Mutations in a minibinder against an Xcc1710-like domain-containing protein

The target is an Xcc1710-like domain-containing protein from Pseudomonadota.

Target sequence: MQIELNNIDPNINRIIAYSDDYFKLANKVIHSNLVISKDNLCEDLLTDNFQDFALQHLKKIMLWKPELILIGTGKTLNCPNEGWVDYANKKNIGLEIMSTGAACRSYNLLIDEGRNVVACLFLTKKN

Starting binder sequence: MRLLRLFDRSDDDLRARAARVARRAGSRVDSEEEARAVAEQLAALFAEYGIPVRPETLEALIVGPGEPNSDVVAVVRVLLRAYELERRREQ

In silico complex, binder last:
Amino acid sequence: MQIELNNIDPNINRIIAYSDDYFKLANKVIHSNLVISKDNLCEDLLTDNFQDFALQHLKKIMLWKPELILIGTGKTLNCPNEGWVDYANKKNIGLEIMSTGAACRSYNLLIDEGRNVVACLFLTKKN
Amino acid sequence: MRLLRLFDRSDDDLRARAARVARRAGSRVDSEEEARAVAEQLAALFAEYGIPVRPETLEALIVGPGEPNSDVVAVVRVLLRAYELERRREQ
Repeated sequence: MQIELNNIDPNINRIIAYSDDYFKLANKVIHSNLVISKDNLCEDLLTDNFQDFALQHLKKIMLWKPELILIGTGKTLNCPNEGWVDYANKKNIGLEIMSTGAACRSYNLLIDEGRNVVACLFLTKKN
Repeated sequence: MRLLRLFDRSDDDLRARAARVARRAGSRVDSEEEARAVAEQLAALFAEYGIPVRPETLEALIVGPGEPNSDVVAVVRVLLRAYELERRREQ
């Protein structure tokens, strides 16, 4: 895959490729669920499965102070929890829940637009 | 700026129109040419509402791996959400 660097800061975390059991960044491959932003990443903030993800986990992600949180819930879209969306909105943080593929692509789009976004990405192998 | 008025009533209209474009074309996008056409339609639609997104960026999102149709709808929702939050911050 050829990566276009036009309008892209090379020091920003960007998801170059993904599959059922990994996320690929510029210089490493991550084989775990992943929380990522332009300048930070963490492999151990998410539950193993999206079904176990709860408000307490969302609150930890919100400490990164993004304008928008994307949750990639696995192979297909899972139903949003309206309580989580309302909670984040009260803190002026948007929350969107979608498939992991959509989340990866949306994350890259938003990073390219210079937005402060955090993506919580569940690998599709188990979700 | 006029973003607040655009997101009041026109947000619902934009969401409905974008969802129709995405759902109609994105449910079976079998080629890069089809993805480009959908991306251009979405970019033009967003431009009507003052939301600048390049067709090339949208095309990359549509042609990605997996089931591209659900991804197009999700991308539309994310873009609308991002501009809604920008509107709030400008208040």

All structures and binding effects described here come from computational prediction, not from measurement.

Trial 1. With the starting binder as the parent sequence, arginine 81 and leucine 85, both in helix 4, are mutated to valine. Arg81 lies against target Gly94 and forms a salt bridge with target Glu96, while Leu85 rests on target Glu67. The predicted affinity conferred by the pair trails that of the parent sequence, which is kept. The variant cannot be placed reliably on the target. Short, branched valines may lose reach or weaken the helix, but neither mutation can be singled out.

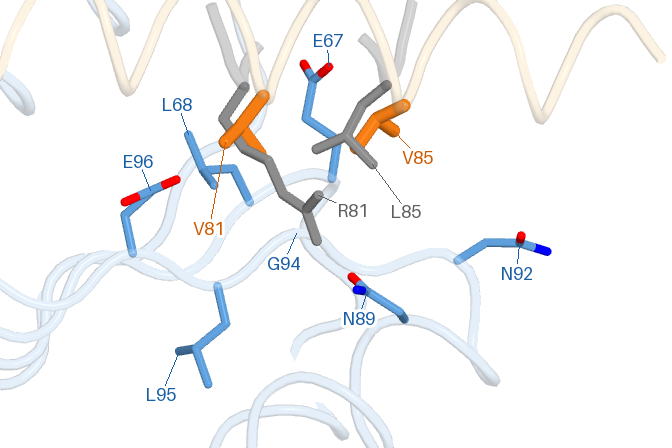
Arginine 81 and leucine 85 to valine, with old side chains in gray, new ones in orange and target residues, including Glu67, Gly94 and Glu96, in blue. Here and below, any dashes link polar atoms that lie close in one sampled model; only those that persist from model to model count as bonds in the text.

Trial 2. Valine 75, a helix 4 residue that grazes target Ser106, is mutated to methionine. Here the mutation lowers predicted binding and is set aside. No dependable model of the complex emerges. A longer side chain may be hard to accommodate in this parent sequence, although there are no contacts to confirm it.

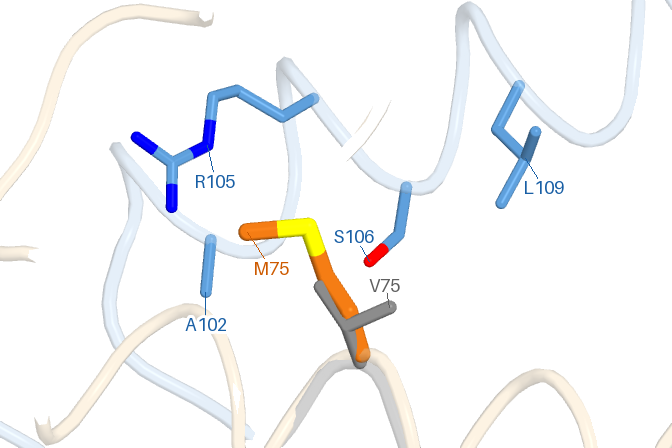
Valine 75 to methionine, with target Ala102, Arg105, Ser106 and Leu109.

Trial 3. Arginine 81, which meets target Gly94 and Glu96, is mutated to proline. After this mutation, the computed affinity for the target is lower, and the parent sequence stands. The binding geometry is uncertain. Proline has neither a positive charge nor a backbone amide hydrogen, so the loss could reflect a disturbed helix 4 as much as a missing salt bridge.

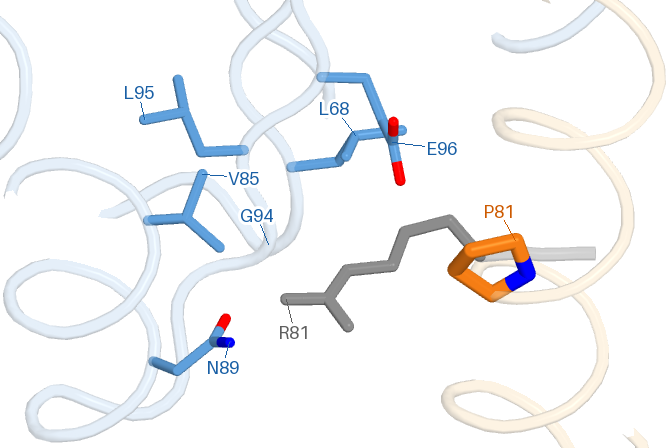
Arginine 81 to proline, with target Leu68, Gly94 and Glu96.

Trial 4. The mutations are alanine 60 to tryptophan in helix 3 and aspartate 71 to threonine in helix 4. Ala60 only brushes target Arg105, whereas Asp71 forms a salt bridge with it, hydrogen-bonds to target Ser99 and touches target Ala102. The double variant is predicted to bind less tightly than the parent sequence and is dropped. Its contacts cannot be assigned with confidence. Threonine gives up the charge that complements target Arg105, and tryptophan may crowd the same area, so either could be responsible.

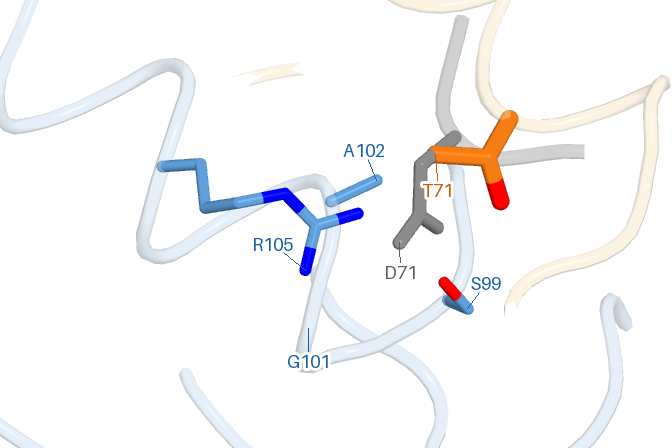
Aspartate 71 to threonine, with target Ser99, Ala102 and Arg105.

Trial 5. Glycine 64, a loop residue in marginal contact with target Arg105, is mutated to serine. Put simply, this binder is expected to stick to the target about as before, and the parent sequence is unchanged. Ser64 also just skims target Arg105, which suggests that its hydroxyl adds little to this interface.

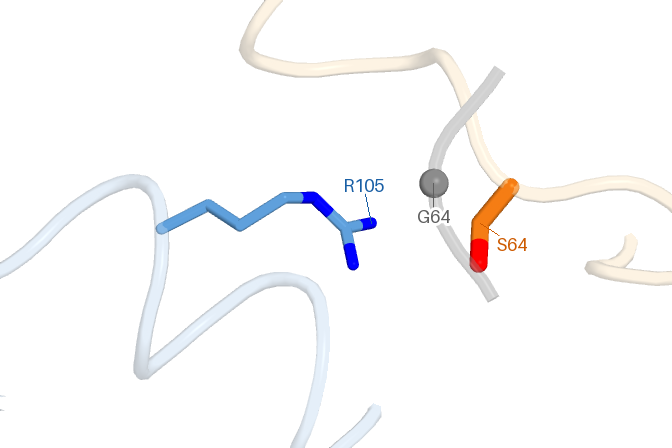
Glycine 64 to serine beside target Arg105, with the old binder superimposed on the new pose.

Trial 6. Helix 4 receives arginine 77 to tyrosine and arginine 81 to isoleucine. Both arginines form salt bridges with target Glu96, and Arg81 also touches target Gly94. The computed verdict is a loss, so both arginines stay. The model settles on no clear binding mode. Neutral replacements may leave the target carboxylate poorly compensated, though their separate effects are unknown.

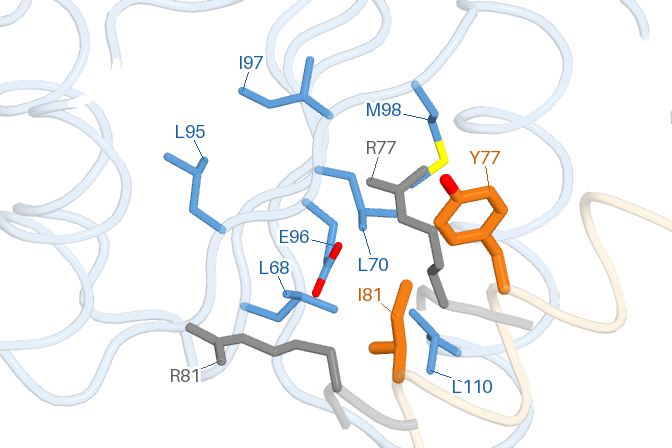
Arginine 77 to tyrosine and arginine 81 to isoleucine, with target Leu68, Glu96 and Met98.

Trial 7. Arginine 77 to leucine is paired with arginine 88 to tryptophan, further along helix 4. Arg77 pairs with target Glu96, while Arg88 has no persistent partner on the target. The modelled affinity conferred by these mutations falls short of that of the parent sequence, which is retained. No trustworthy placement is obtained. Losing a long polar side chain beside target Glu96 is one plausible cause, and an exposed tryptophan is another.

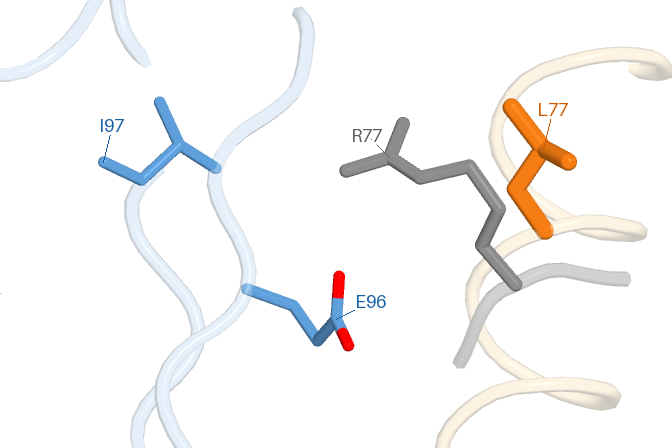
Arginine 77 to leucine, with target Glu96 and Ile97.

Trial 8. Helix 3 receives threonine 57 to serine and alanine 60 to arginine. Thr57 sits against target Leu109, and Ala60 lightly touches target Arg105. Here the mutations keep predicted binding roughly steady and are not carried forward. The binder shifts, with Ser57 scarcely reaching target Leu109 and Arg60 lying against target Leu5. Binder Arg89 gains a salt bridge with target Glu67, while binder Leu61 loses its backbone hydrogen bond to target Arg105. These gains and losses may cancel.

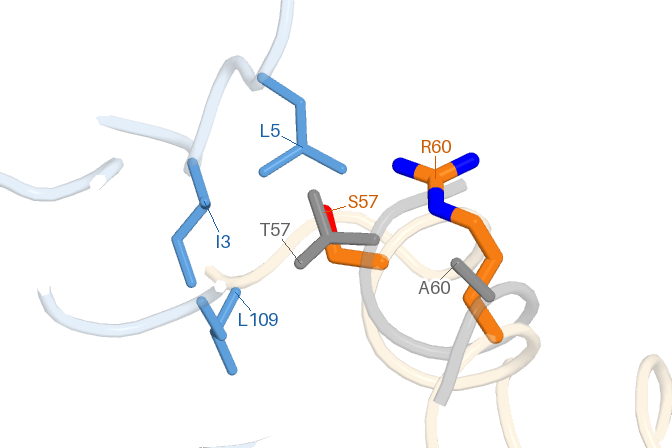
Threonine 57 to serine and alanine 60 to arginine, with target Ile3, Leu5 and Leu109.

Trial 9. Aspartate 71 to glutamine is combined with arginine 81 to leucine. Asp71 engages target Ser99, Ala102 and Arg105, and Arg81 engages target Gly94 and Glu96. After these mutations, the predicted affinity is lower, and the parent sequence remains. The new interface is unresolved. Both replacements suit helices, so the loss of one or both sets of polar contacts seems a likelier cause than a damaged helix 4.

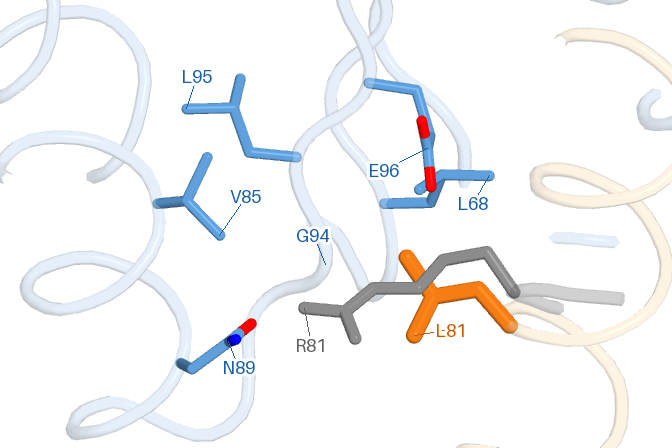
Arginine 81 to leucine, with target Leu68, Gly94 and Glu96.

Trial 10. Alanine 74 and arginine 81 in helix 4 are both mutated to tyrosine. Ala74 fits against target Met98, and Arg81 against target Gly94 and Glu96. This variant is expected to bind less tightly than the parent sequence and is discarded. Its position on the target is poorly defined. An aromatic ring may not fit where alanine does, but the loss of Arg81 could be explanation enough.

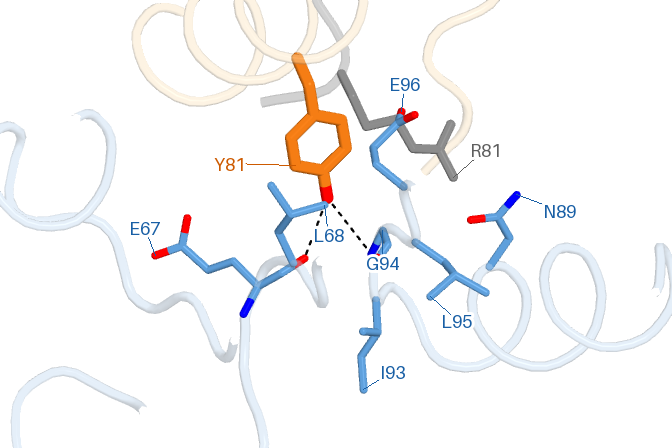
Arginine 81 to tyrosine, with target Glu67, Gly94 and Glu96.

Trial 11. Leucine 61 to lysine, in helix 3, accompanies arginine 81 to proline. Leu61 lies against target Arg105 and Leu109 and makes a backbone hydrogen bond to the former, while Arg81 contacts target Gly94 and Glu96. In short, the pair makes the modelled binder stick less tightly, and it is not adopted. No reliable complex results. Lysine could repel target Arg105, but the proline is unfavorable by itself in trial 3, so any added cost is unknown.

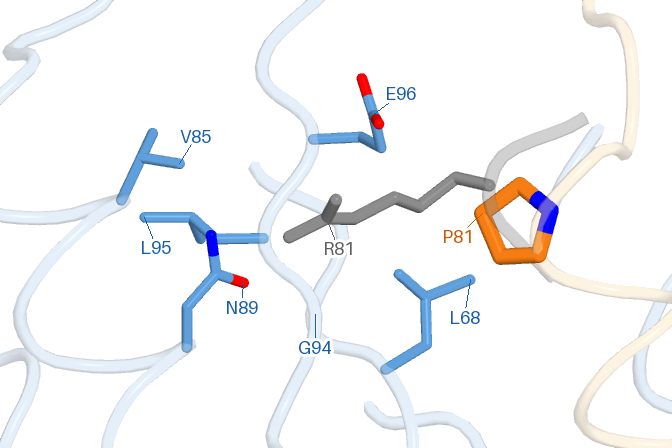
Arginine 81 to proline near target Gly94 and Glu96, with the variant superimposed on the earlier design's pose.

Trial 12. Glycine 64 to glutamate in the loop is combined with valine 75 to methionine in helix 4. The old residues make only glancing contact with target Arg105 and Ser106, respectively. The computed verdict is a gain, and this variant becomes the parent sequence. Glu64 forms a salt bridge with target Arg105 and a hydrogen bond with target Tyr18, while Met75 settles against target Ala102. Since the methionine alone is unfavorable in trial 2, its effect appears to depend on context. The altered loop may favor an arrangement that accommodates it.

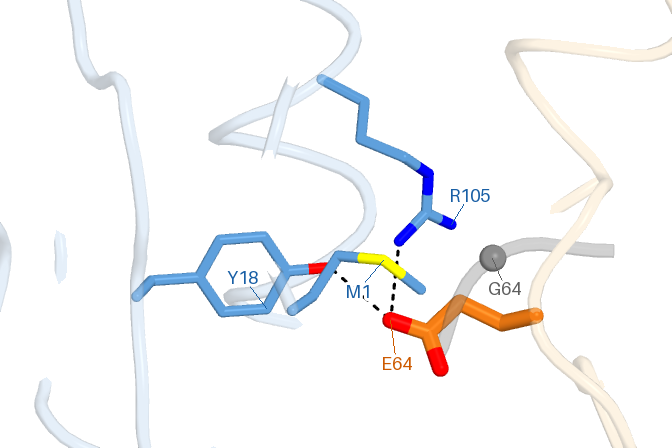
Glycine 64 to glutamate with target Met1, Tyr18 and Arg105, the old binder being overlaid on the new pose.

Trial 13. The binder receives glutamate 67 to alanine in the loop and glutamate 86 to tryptophan in helix 4. These glutamates form salt bridges with target Arg105 and Arg115, respectively. The predicted affinity conferred by the pair is below that of the parent sequence, so both glutamates are kept. The variant has no well-defined bound orientation. One or both charge pairs probably help to position the binder, although the bulk of tryptophan may also matter.

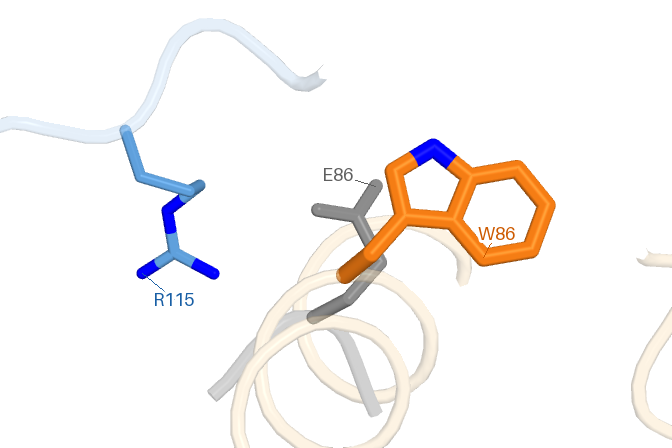
Glutamate 86 to tryptophan, with target Arg115.

Trial 14. Helix 4 receives valine 78 to alanine and leucine 85 to valine. Val78 contacts target Glu96 and Leu110, and Leu85 contacts target Glu67. Here the mutations raise predicted binding, and both enter the parent sequence. Ala78 still meets target Glu96 but no longer Leu110, Val85 stays on target Glu67, and binder Ala82 now reaches target Arg115. Smaller side chains may let the helix sit closer, and alanine favors helical structure, but the two contributions are not separated. The result also hints that losing Arg81 is the main difficulty in trial 1.

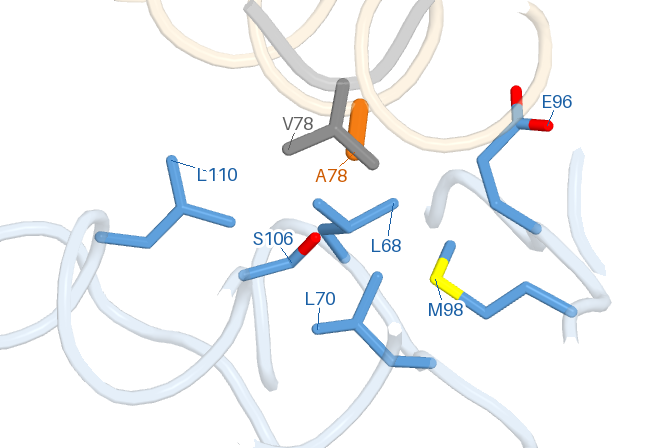
Valine 78 to alanine, with target Glu96, Met98 and Leu110.

Trial 15. Threonine 57 to arginine in helix 3 is paired with methionine 75 to leucine in helix 4. Thr57 rests on target Leu109, and Met75 on target Met98 and Ala102. After these mutations, the computed affinity is far lower, and the parent sequence is kept. The model offers no credible interface. A long, charged arginine may suit target Leu109 poorly, or branched leucine may fail to fit where flexible methionine does.

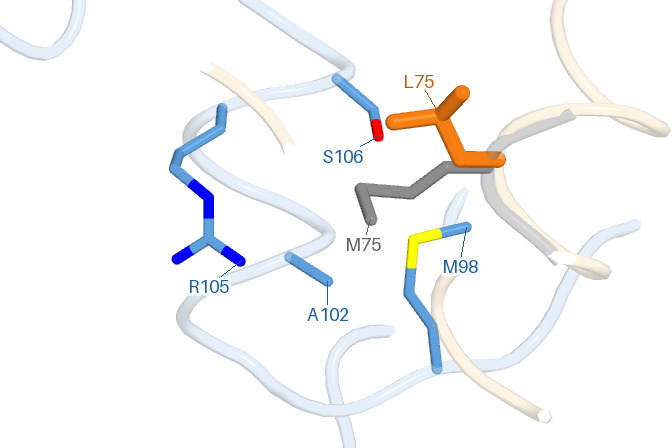
Methionine 75 to leucine, with target Met98, Ala102, Arg105 and Ser106.

Trial 16. Alanine 60 to arginine is combined with glutamate 64 to glycine. Ala60 grazes target Arg105, and Glu64 lies against it in a salt bridge. The variant is predicted to bind about as tightly as the parent sequence, which stays in place. Gly64 has no lasting contact, and Arg60 pairs with target Asp112 as the binder shifts. Target Glu113 gains a salt bridge from binder Arg54 and a hydrogen bond from binder Thr57, while binder Leu61 and Glu67 lose their bonds to target Arg105. The binder seems to trade one set of polar contacts for another of similar value.

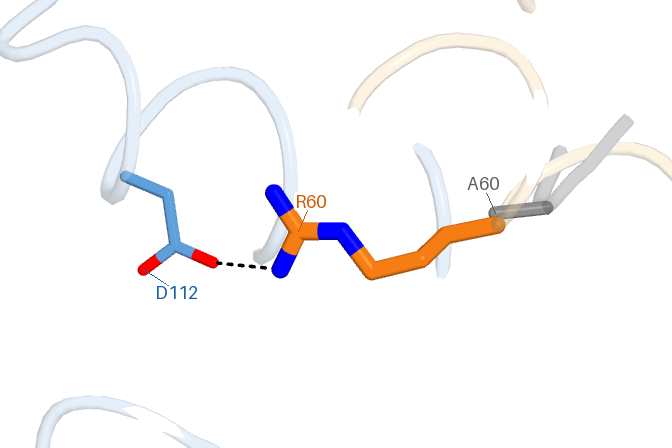
Alanine 60 to arginine, with target Asp112.

Trial 17. Glutamate 64, the loop residue that pairs with target Arg105, is mutated to serine. Put simply, this binder is predicted to stick to the target far more tightly, and it becomes the parent sequence. Ser64 makes no consistent target contact, and binder Arg77 loses its salt bridge with target Glu96, so the contacts do not explain the gain. Serine might ease repulsion with binder Glu67 or allow a better loop shape. Its neutral showing against glycine in trial 5 suggests that the benefit depends on what it replaces or on the surrounding sequence.

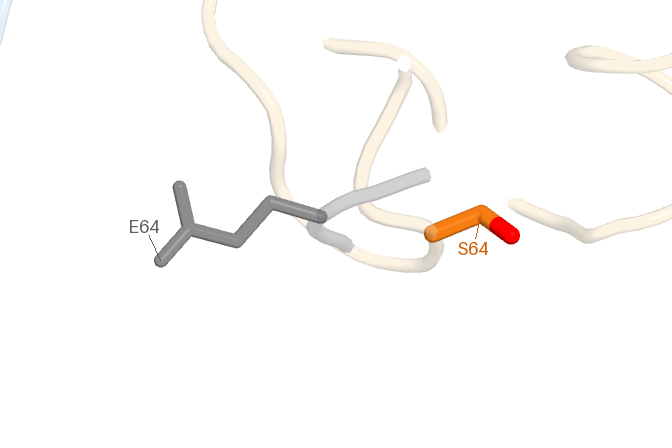
Glutamate 64 to serine, with the old binder superimposed on the new pose.

The best design overall is that of trial 17, with predicted binding far better than that of the starting binder. Relative to the start, it carries glycine 64 to serine, valine 75 to methionine, valine 78 to alanine and leucine 85 to valine, and its interface is modelled with confidence.

Final binder sequence: MRLLRLFDRSDDDLRARAARVARRAGSRVDSEEEARAVAEQLAALFAEYGIPVRPETLEALIVSPGEPNSDVVAMVRALLRAYEVERRREQ

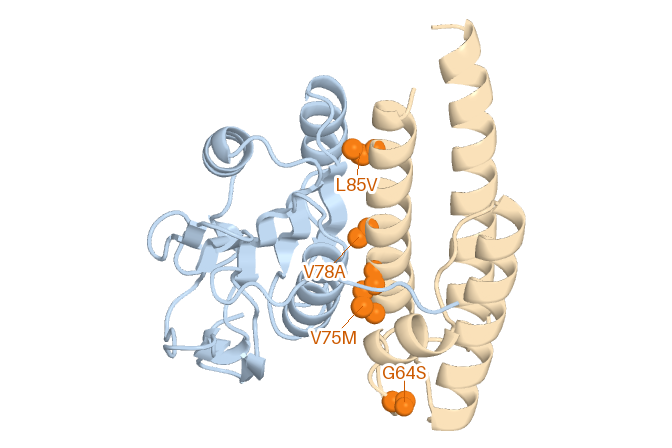
The whole final complex, with the target in pale blue, the binder in pale orange and side chains that differ from the start as orange spheres.

Against this target, the predictions favor a helix 4 face of small or flexible nonpolar side chains. Binder Ala74, Ala78 and Ala82 meet target Met98, Glu96 and Arg115, respectively, with Ala82 adding a backbone hydrogen bond. Binder Met75 covers target Met98 and Ala102, although it is favored only alongside other mutations, and binder Val85 suffices against target Glu67. In helix 3, Thr57 and Leu61 provide uncharged packing on target Leu109, and Leu61 also holds target Arg105.

Around this face, the predictions favor complementary polar groups. Binder Glu67 and Glu86 pair with target Arg105 and Arg115, binder Asp71 hydrogen-bonds to target Ser99, and binder Arg89 pairs with target Glu67. Every variant lacking binder Arg77 or Arg81 fares worse, yet in the final model they simply lie against target Glu96 and Gly94, so their reach may matter as well as their charge. At binder position 64, serine is preferred to glutamate, a reminder that an extra salt bridge need not improve predicted affinity. The predictions disfavor proline at binder position 81. On the less direct evidence of paired mutations, they also disfavor adding aromatic bulk to the contact face, placing positive charges at binder positions 57 and 61, and removing the acids at binder positions 67, 71 and 86.